The target is bacteriohemerythrin from Pseudomonadota.

Target sequence: MAYMEWTRDLESGITVIDTQHKRIIEFINELHDACQTQNADETSHVMEGLLNYTVTHFEFEEALQERAGYPYLKAHRRIHEIFMKKVAEIRTRSAKGEDVAPELLTLLKGWLASHIKGEDRDYVETVRKITDSDDQEVSGWLNTLLTRFAT

Starting binder: MLSKSEKYWIRAFFLLLMFGDDDEEIFDVFYDFHRELHGGKDLSDEQREEAEQIIREQRRIFREKSGNLSPEEAQEKYYPEFEKAFKKLIEKYR

Structure prediction before any mutation:
């Protein structure tokens, strides 16, 4: 049984967003497994990968919302900033030698599920104007964005 | 009755309670929310004082009820009560 499971109630229905959320959950499970082996180097490596991917995901999500004209983008961005401030605090403690991975796992599991479920209905319809578009200019922009955040 | 967007913002406020940071961040987020709903219009000084008192009380209640709970447990157990309290706050300044 995985530490955090992907369930249908997490699905937004936007393929690229669901893929990114699944990837974050994979990172969370990898971090949990690394903690169980007590391998400090692996734990630190996975933790940094998770945090970097989360920032990338937030930036991608916000870019879609901005292009689509989502009226609550400012609020959504603010929520991401609040979370990333907590992440920065955790990173600082980790750099000082504290074992922060259990705290980070608990925080992410509790927060991420709530965040994903809370976002899906309000911005999903708006963002679909971009992701489902037949317009060549829109699909070209999206492909450029996907290339920018693919790595 | 809360709109989808209002429910989303209440979830954001609850996130701030879980992180345990100071009250000022919650106040700033509430002011941004209010401005978005009202075309950039700020709360009056009296309304700010009232909102801050309510938010401080909700944070105090959260700390008392959730002290030893995981974030998942705290959300499951306390979130409905928090939503009701913040609904009153949102309705007060609508």
């Amino acid at each position: 049984m995985a530490y955090m499971e992907w369930t249908r109630d997490l699905e937004s229905g936007i393929t690229v967003i669901d893929t990114q959320h699944k990837r974050i959950i994979e990172f969370i499970n990898e971090l949990h497994d690394a903690c169980q082996t007590q391998n400090a180097d692996e734990t630190s490596h996975v933790m940094e990968g998770l945090l970097n991917y989360t920032v990338t995901h937030f930036e991608f999500e916000e870019a879609l919302q901005e292009r689509a004209g989502y009226p609550y983008l400012k609020a959504h961005r603010r929520i991401h900033e609040i979370f990333m401030k907590k992440v920065a605090e955790i990173r600082t403690r980790s750099a000082k030698g504290e074992d922060v991975a259990p705290e980070l796992l608990t925080l992410l599991k509790g927060w991420l599920a709530s965040h994903i479920k809370g976002e899906d209905r309000d911005y999903v319809e708006t963002v679909r104007k971009i992701t489902d578009s037949d317009d060549q200019e829109v699909s070209g922009w999206l492909n450029t964005l996907l290339t920018r955040f693919a790595t | 009755m809360l709109s989808k967007s209002e429910k989303y913002w209440i979830r954001a406020f609850f996130l701030l309670l879980m992180f345990g940071d100071d009250d000022e961040e919650i106040f700033d987020v509430f002011y941004d929310f209010h401005r978005e709903l009202h075309g950039g219009k700020d709360l009056s000084d009296e309304q700010r004082e009232e909102a801050e008192q309510i938010i401080r009380e909700q944070r105090r209640i959260f700390r008392e009820k959730s002290g030893n709970l995981s974030p998942e447990e705290a959300q499951e157990k306390y979130y409905p009560e928090f939503e009701k309290a913040f609904k009153k706050l949102i309705e007060k300044y609508r």

Every structure and binding outcome here is a computer prediction, and none has been measured in an assay.

The first step is F19->P, with the starting binder as the reference. F19 sits in the binder's first helix and packs against the target's K86 and L107. In the model, this mutation appears to impair binding. The variant has no reliable docked position, so there are no new contacts to read. Proline removes a broad aromatic surface and tends to disrupt a helix, and either could be responsible.

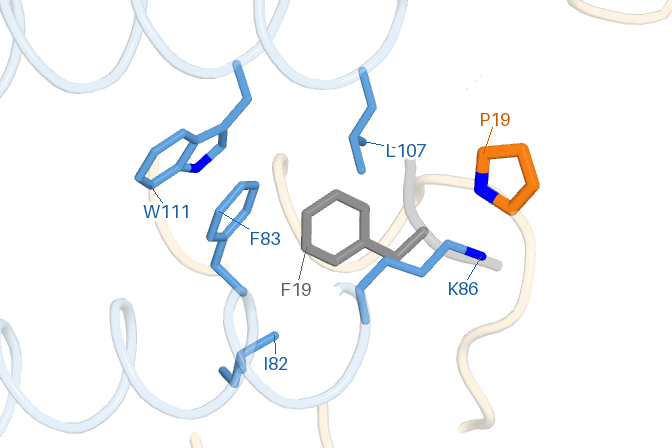
F19->P laid onto the reference pose near the target's I82, F83, K86, L107 and W111, with the old side chain gray, the new one orange and target residues blue. Here and below, any dashes link polar atoms that lie close in one sampled model; the text goes by what most predictions agree on, which may be fewer bonds.

Step 2 is R11->P, in the same helix, where the arginine hydrogen bonds to the backbone of the target's S114. The binder is predicted to hold on about as tightly as the reference. P11 rests against the target's I79 and E119, while the binder's L15 reaches F83 and its E36 reaches K74. These contacts may offset the lost hydrogen bond. A tie doesn't replace the reference, so R11 stays.

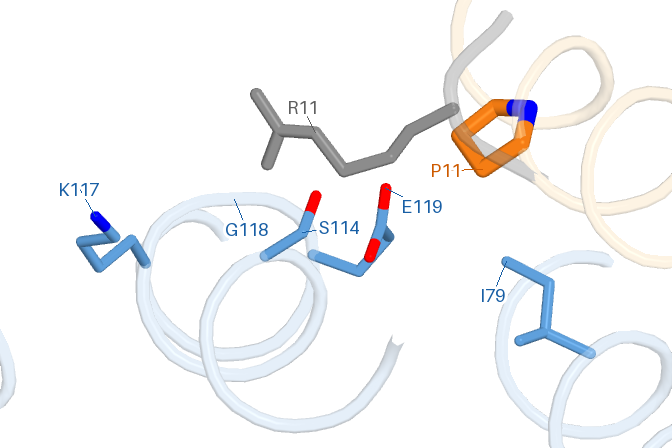
R11->P beside the target's I79, S114, K117, G118 and E119.

Step 3 is D32->E, in the binder's second helix, where the aspartate forms a salt bridge with the target's R78. Predicted affinity goes up. Glutamate makes the same bridge, but its extra methylene may let the charges meet at a more comfortable distance and angle. This variant becomes the reference.

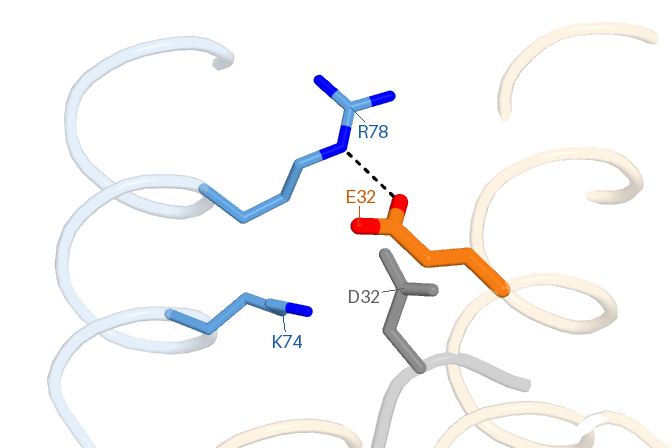
D32->E with the target's K74 and R78.

Step 4 is L37->H, farther along the second helix, at a leucine with no consistent contact with the target. Next to the reference, the variant is predicted to bind better. Histidine makes no consistent contact either, and the binder's R11 stops packing against the target's I79, so the contacts don't explain the gain. H37 joins E32 in the reference.

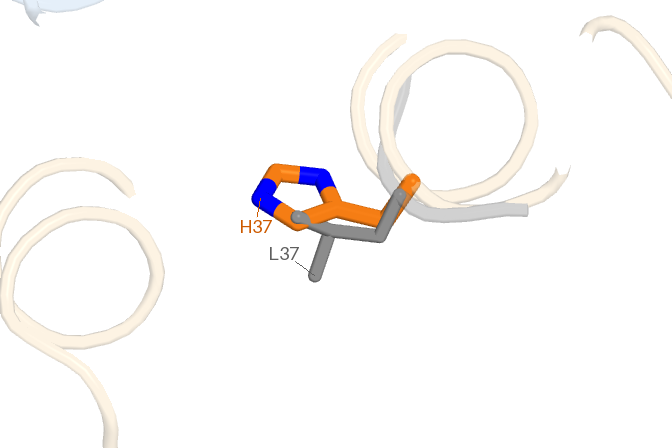
L37->H, with no target residue close enough to draw.

Step 5, E32->D, puts aspartate back in place of the glutamate that pairs with the target's R78, this time with H37 present. The modeled interface binds worse. The bridge survives, and the binder's K4 gains another with the target's D122, but F19 loses touch with the target's F83. Glutamate has now beaten aspartate in two backgrounds, which supports the idea that reach matters here. E32 stays.

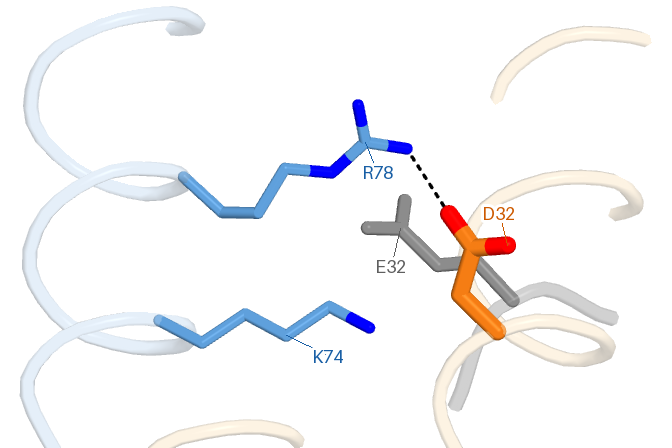
E32->D with the target's K74 and R78.

Step 6 is P71->M, in the binder's fourth helix, where the proline only grazes the target's T106 and G110. The mutation appears to leave modeled binding essentially unchanged. Methionine extends to the target's L107, and the binder's F19 picks up I82. The extra hydrophobic contact seems to be worth little here, and P71 remains.

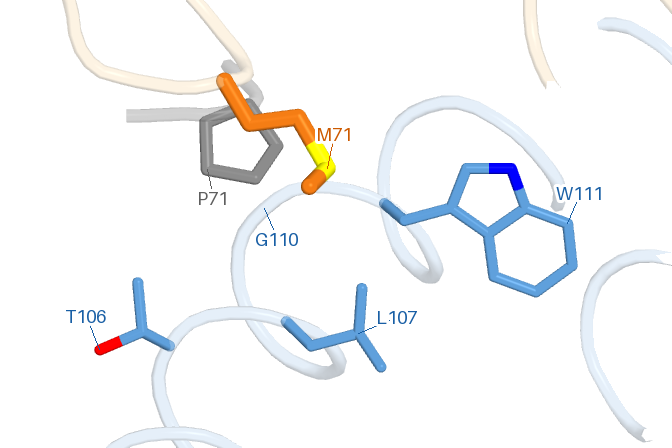
P71->M near the target's T106, L107, G110 and W111.

Step 7, E32->Q, swaps the acid that pairs with the target's R78 for an amide. This binder is expected to bind less tightly. Q32 has no lasting contact with the target, although the binder's R11 returns to I79. Glutamine has glutamate's length without its charge, so this result and the aspartate comparisons suggest that the position needs both. The reference keeps E32.

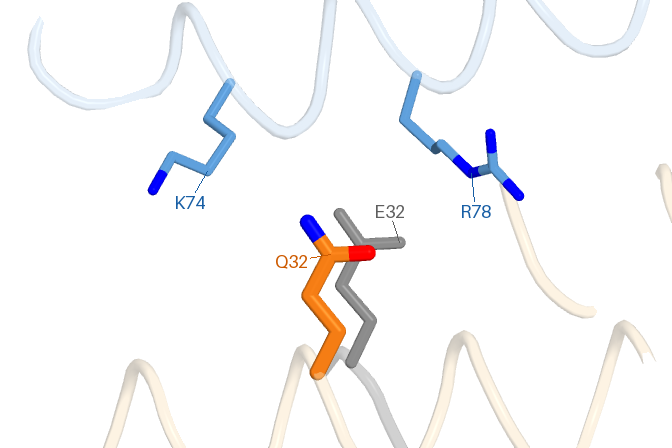
E32->Q with the target's K74 and R78.

Step 8 is Q75->R, at a glutamine in the fourth helix that hydrogen bonds to the target's S114. Predicted affinity stays about level. Arginine makes a hydrogen bond to the same serine, and the binder's F19 adds contact with the target's I82. Either long polar side chain seems able to do the job, so Q75 is kept.

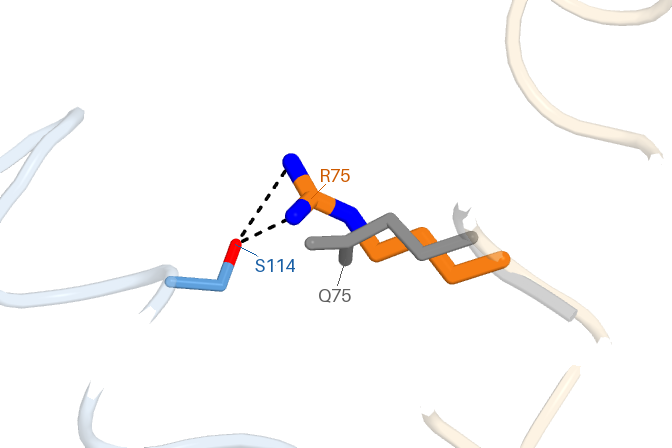
Q75->R beside the target's S114.

Step 9 is E25->D, in the second helix, where the glutamate lies against the target's K85 and forms a salt bridge with it. The variant is predicted to bind about as well as the reference. The shorter aspartate only brushes K85, which suggests that this bridge contributes little. Exposed charges are well solvated by water, so pairing them doesn't always pay. E25 stays.

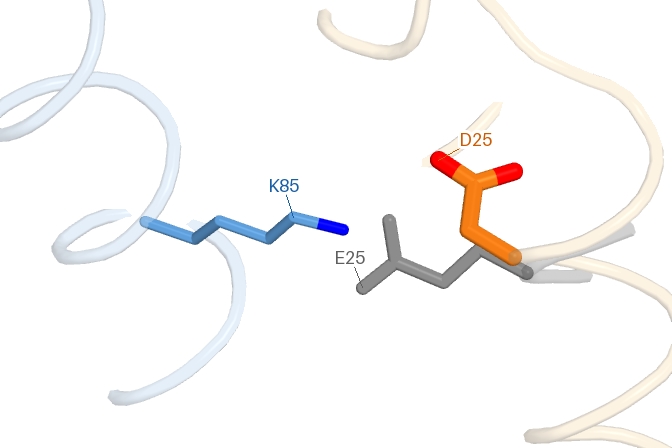
E25->D beside the target's K85.

Step 10 is E72->D, at a glutamate in the fourth helix that rests on the target's G110. The computed interface binds much as before. Aspartate still rests on G110. Elsewhere, the binder's R11 hydrogen bonds to S114, while its F19 packs against W111 and makes a backbone hydrogen bond with K86. These additions bring no clear benefit, and the reference is unchanged.

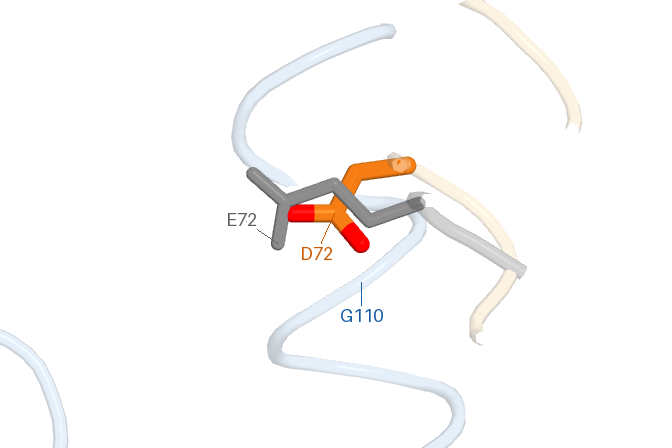
E72->D beside the target's G110.

Step 11, E72->N, puts a neutral side chain in place of that same glutamate on G110. Modeled binding appears largely unaffected. Asparagine keeps the contact, and the binder's R11 again hydrogen bonds to the target's S114. Glycine offers no side chain to pair with, which may be why neither length nor charge matters much among these three residues. E72 remains.

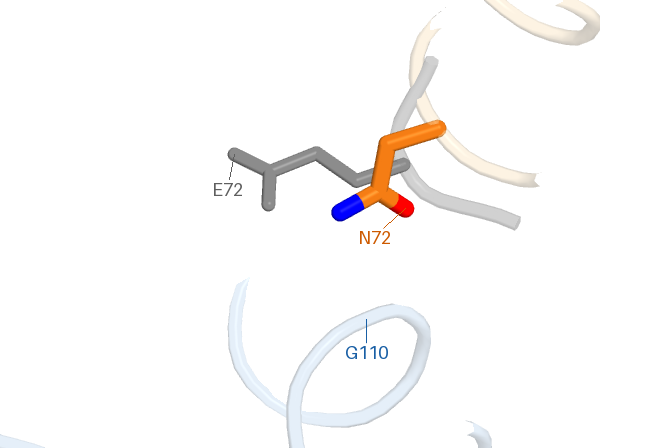
E72->N beside the target's G110.

Step 12 is L16->A, in the first helix, where the leucine packs against the target's I82. The resulting binder is predicted to bind far more tightly. Alanine still reaches I82. The binder's V29 now packs against R78 and its K4 forms a salt bridge with D122, while its Y8 lets go of Y70. Leucine may have been too bulky, with a methyl group letting the helices settle better against the target. The K4 bridge is a less likely explanation, since it also appeared in the weaker variant of step 5. A16 joins E32 and H37 in the reference.

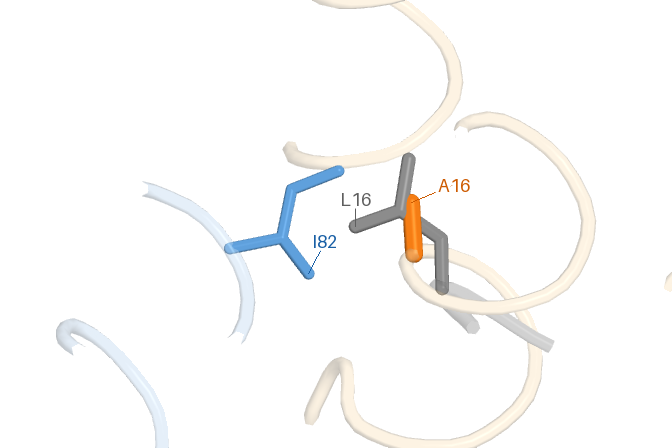
L16->A beside the target's I82.

Step 13, A16->G, removes the methyl group that touches the target's I82. Predicted affinity falls sharply. Glycine scarcely meets I82, and the binder's Y8 loses its packing on the target's A75 and H76 along with its hydrogen bond to H76, though it gains one to D122. Glycine probably leaves a gap and loosens the helix, so alanine looks like the right size between too much and too little. A16 stays.

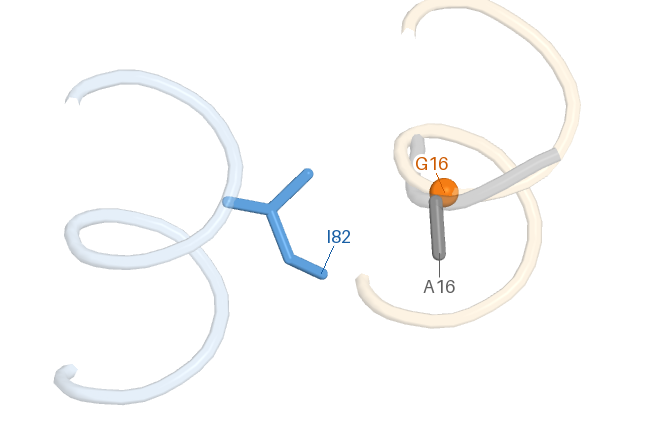
A16->G beside the target's I82.

Step 14 is K4->N, near the start of the first helix, where the lysine packs against the target's Y72 and forms the salt bridge with D122. The prediction puts this variant about even with the reference. Asparagine keeps the Y72 contact and gives up the bridge, another sign that the bridge is not what made alanine better at position 16. K4 is retained.

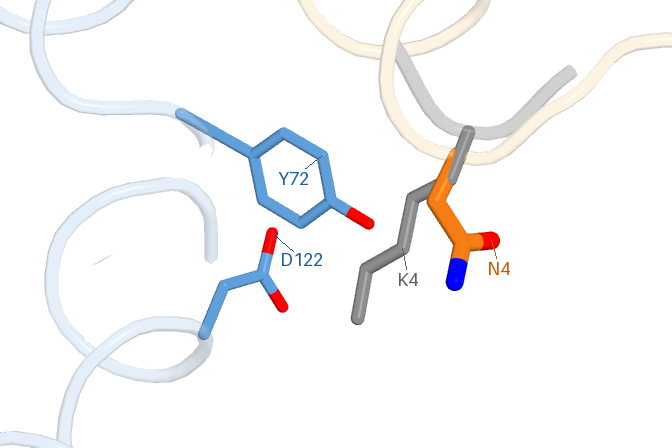
K4->N with the target's Y72 and D122.

Step 15 is V29->I, in the second helix, where the valine nestles against the target's R78 and I82. The modeled interface binds worse. Isoleucine touches the same residues, so the contacts alone don't account for the drop. One plausible reading is that there is little room for an extra carbon, echoing the crowding inferred for L16 next to the same I82. V29 stays.

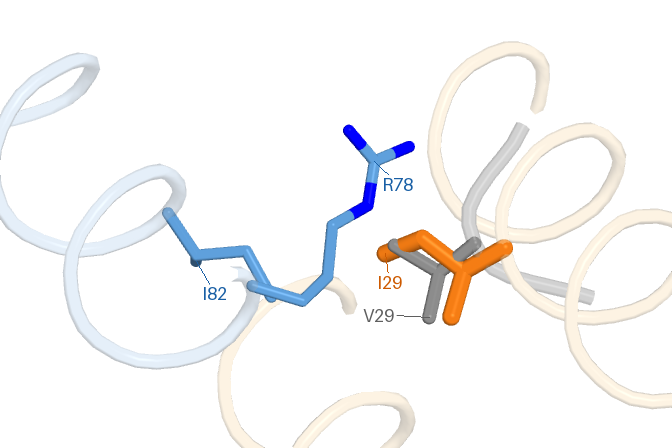
V29->I with the target's R78 and I82.

Step 16, V29->E, replaces that valine against R78 and I82 with an acid. In the model, this appears to impair binding severely. E29 packs against I82 and forms a salt bridge with R78, but the binder's E32 loses its own bridge to that arginine. The binder's Y8 also regains the target's Y70. The two glutamates probably compete for one partner, and a longer, charged side chain is likely a poor fit for a snug spot beside I82. The reference keeps V29.

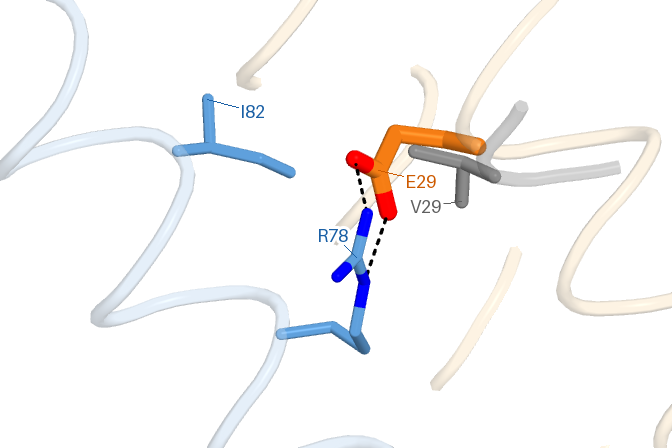
V29->E with the target's R78 and I82.

Step 17 is D28->E, at an aspartate in the second helix that makes only glancing contact with the target's R78. This binder is expected to bind about as tightly as the reference. Glutamate gets no real grip on R78 either, and the binder's E25 loses its bridge to K85, again at no evident cost. The lengthening that helped at position 32 seems to do nothing for an acid that isn't paired with the arginine. D28 stays.

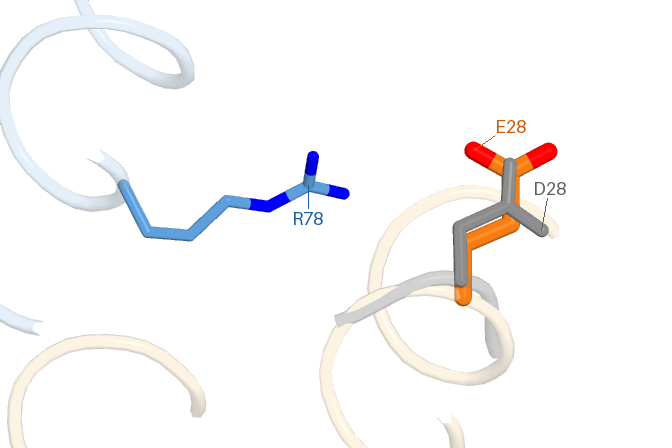
D28->E near the target's R78.

The best design overall carries L16->A/D32->E/L37->H. It is predicted to bind far better than the starting binder, and its interface is modeled with confidence.

Final binder: MLSKSEKYWIRAFFLALMFGDDDEEIFDVFYEFHREHHGGKDLSDEQREEAEQIIREQRRIFREKSGNLSPEEAQEKYYPEFEKAFKKLIEKYR

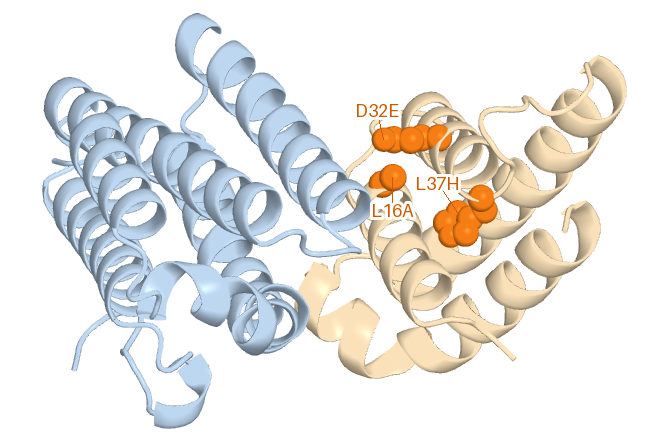
The whole final complex, with the target pale blue, the binder pale orange and the side chains that differ from the start as orange spheres.

The predictions favor a binder that lays aromatic and hydrophobic side chains of its first helix across the target's helical face. The binder's F19 covers the target's I82, F83, K86, L107 and W111, and its L15 meets I79, I82 and W111. Its Y8 packs around Y72, H76, I79 and E119 with hydrogen bonds to H76 and E119, and its W9 lies against K74, A75 and R78. Of these four, only F19 was mutated, so the case for the others rests on their contacts.

Beside the target's I82, the predictions favor small nonpolar side chains, with alanine at binder position 16 and valine at 29. For the target's R78, they favor a long acid at position 32. Histidine is preferred to leucine at 37, for reasons the interface doesn't reveal. Positions 4, 11, 25, 28, 71, 72 and 75 tolerate the substitutions tried, and the salt bridges to the target's K85 and D122 look optional.

The changes to avoid, by these predictions, are proline at 19, leucine or glycine at 16, and a shorter or neutral side chain at 32. At 29, they argue against extra bulk and especially against a second acid competing for R78.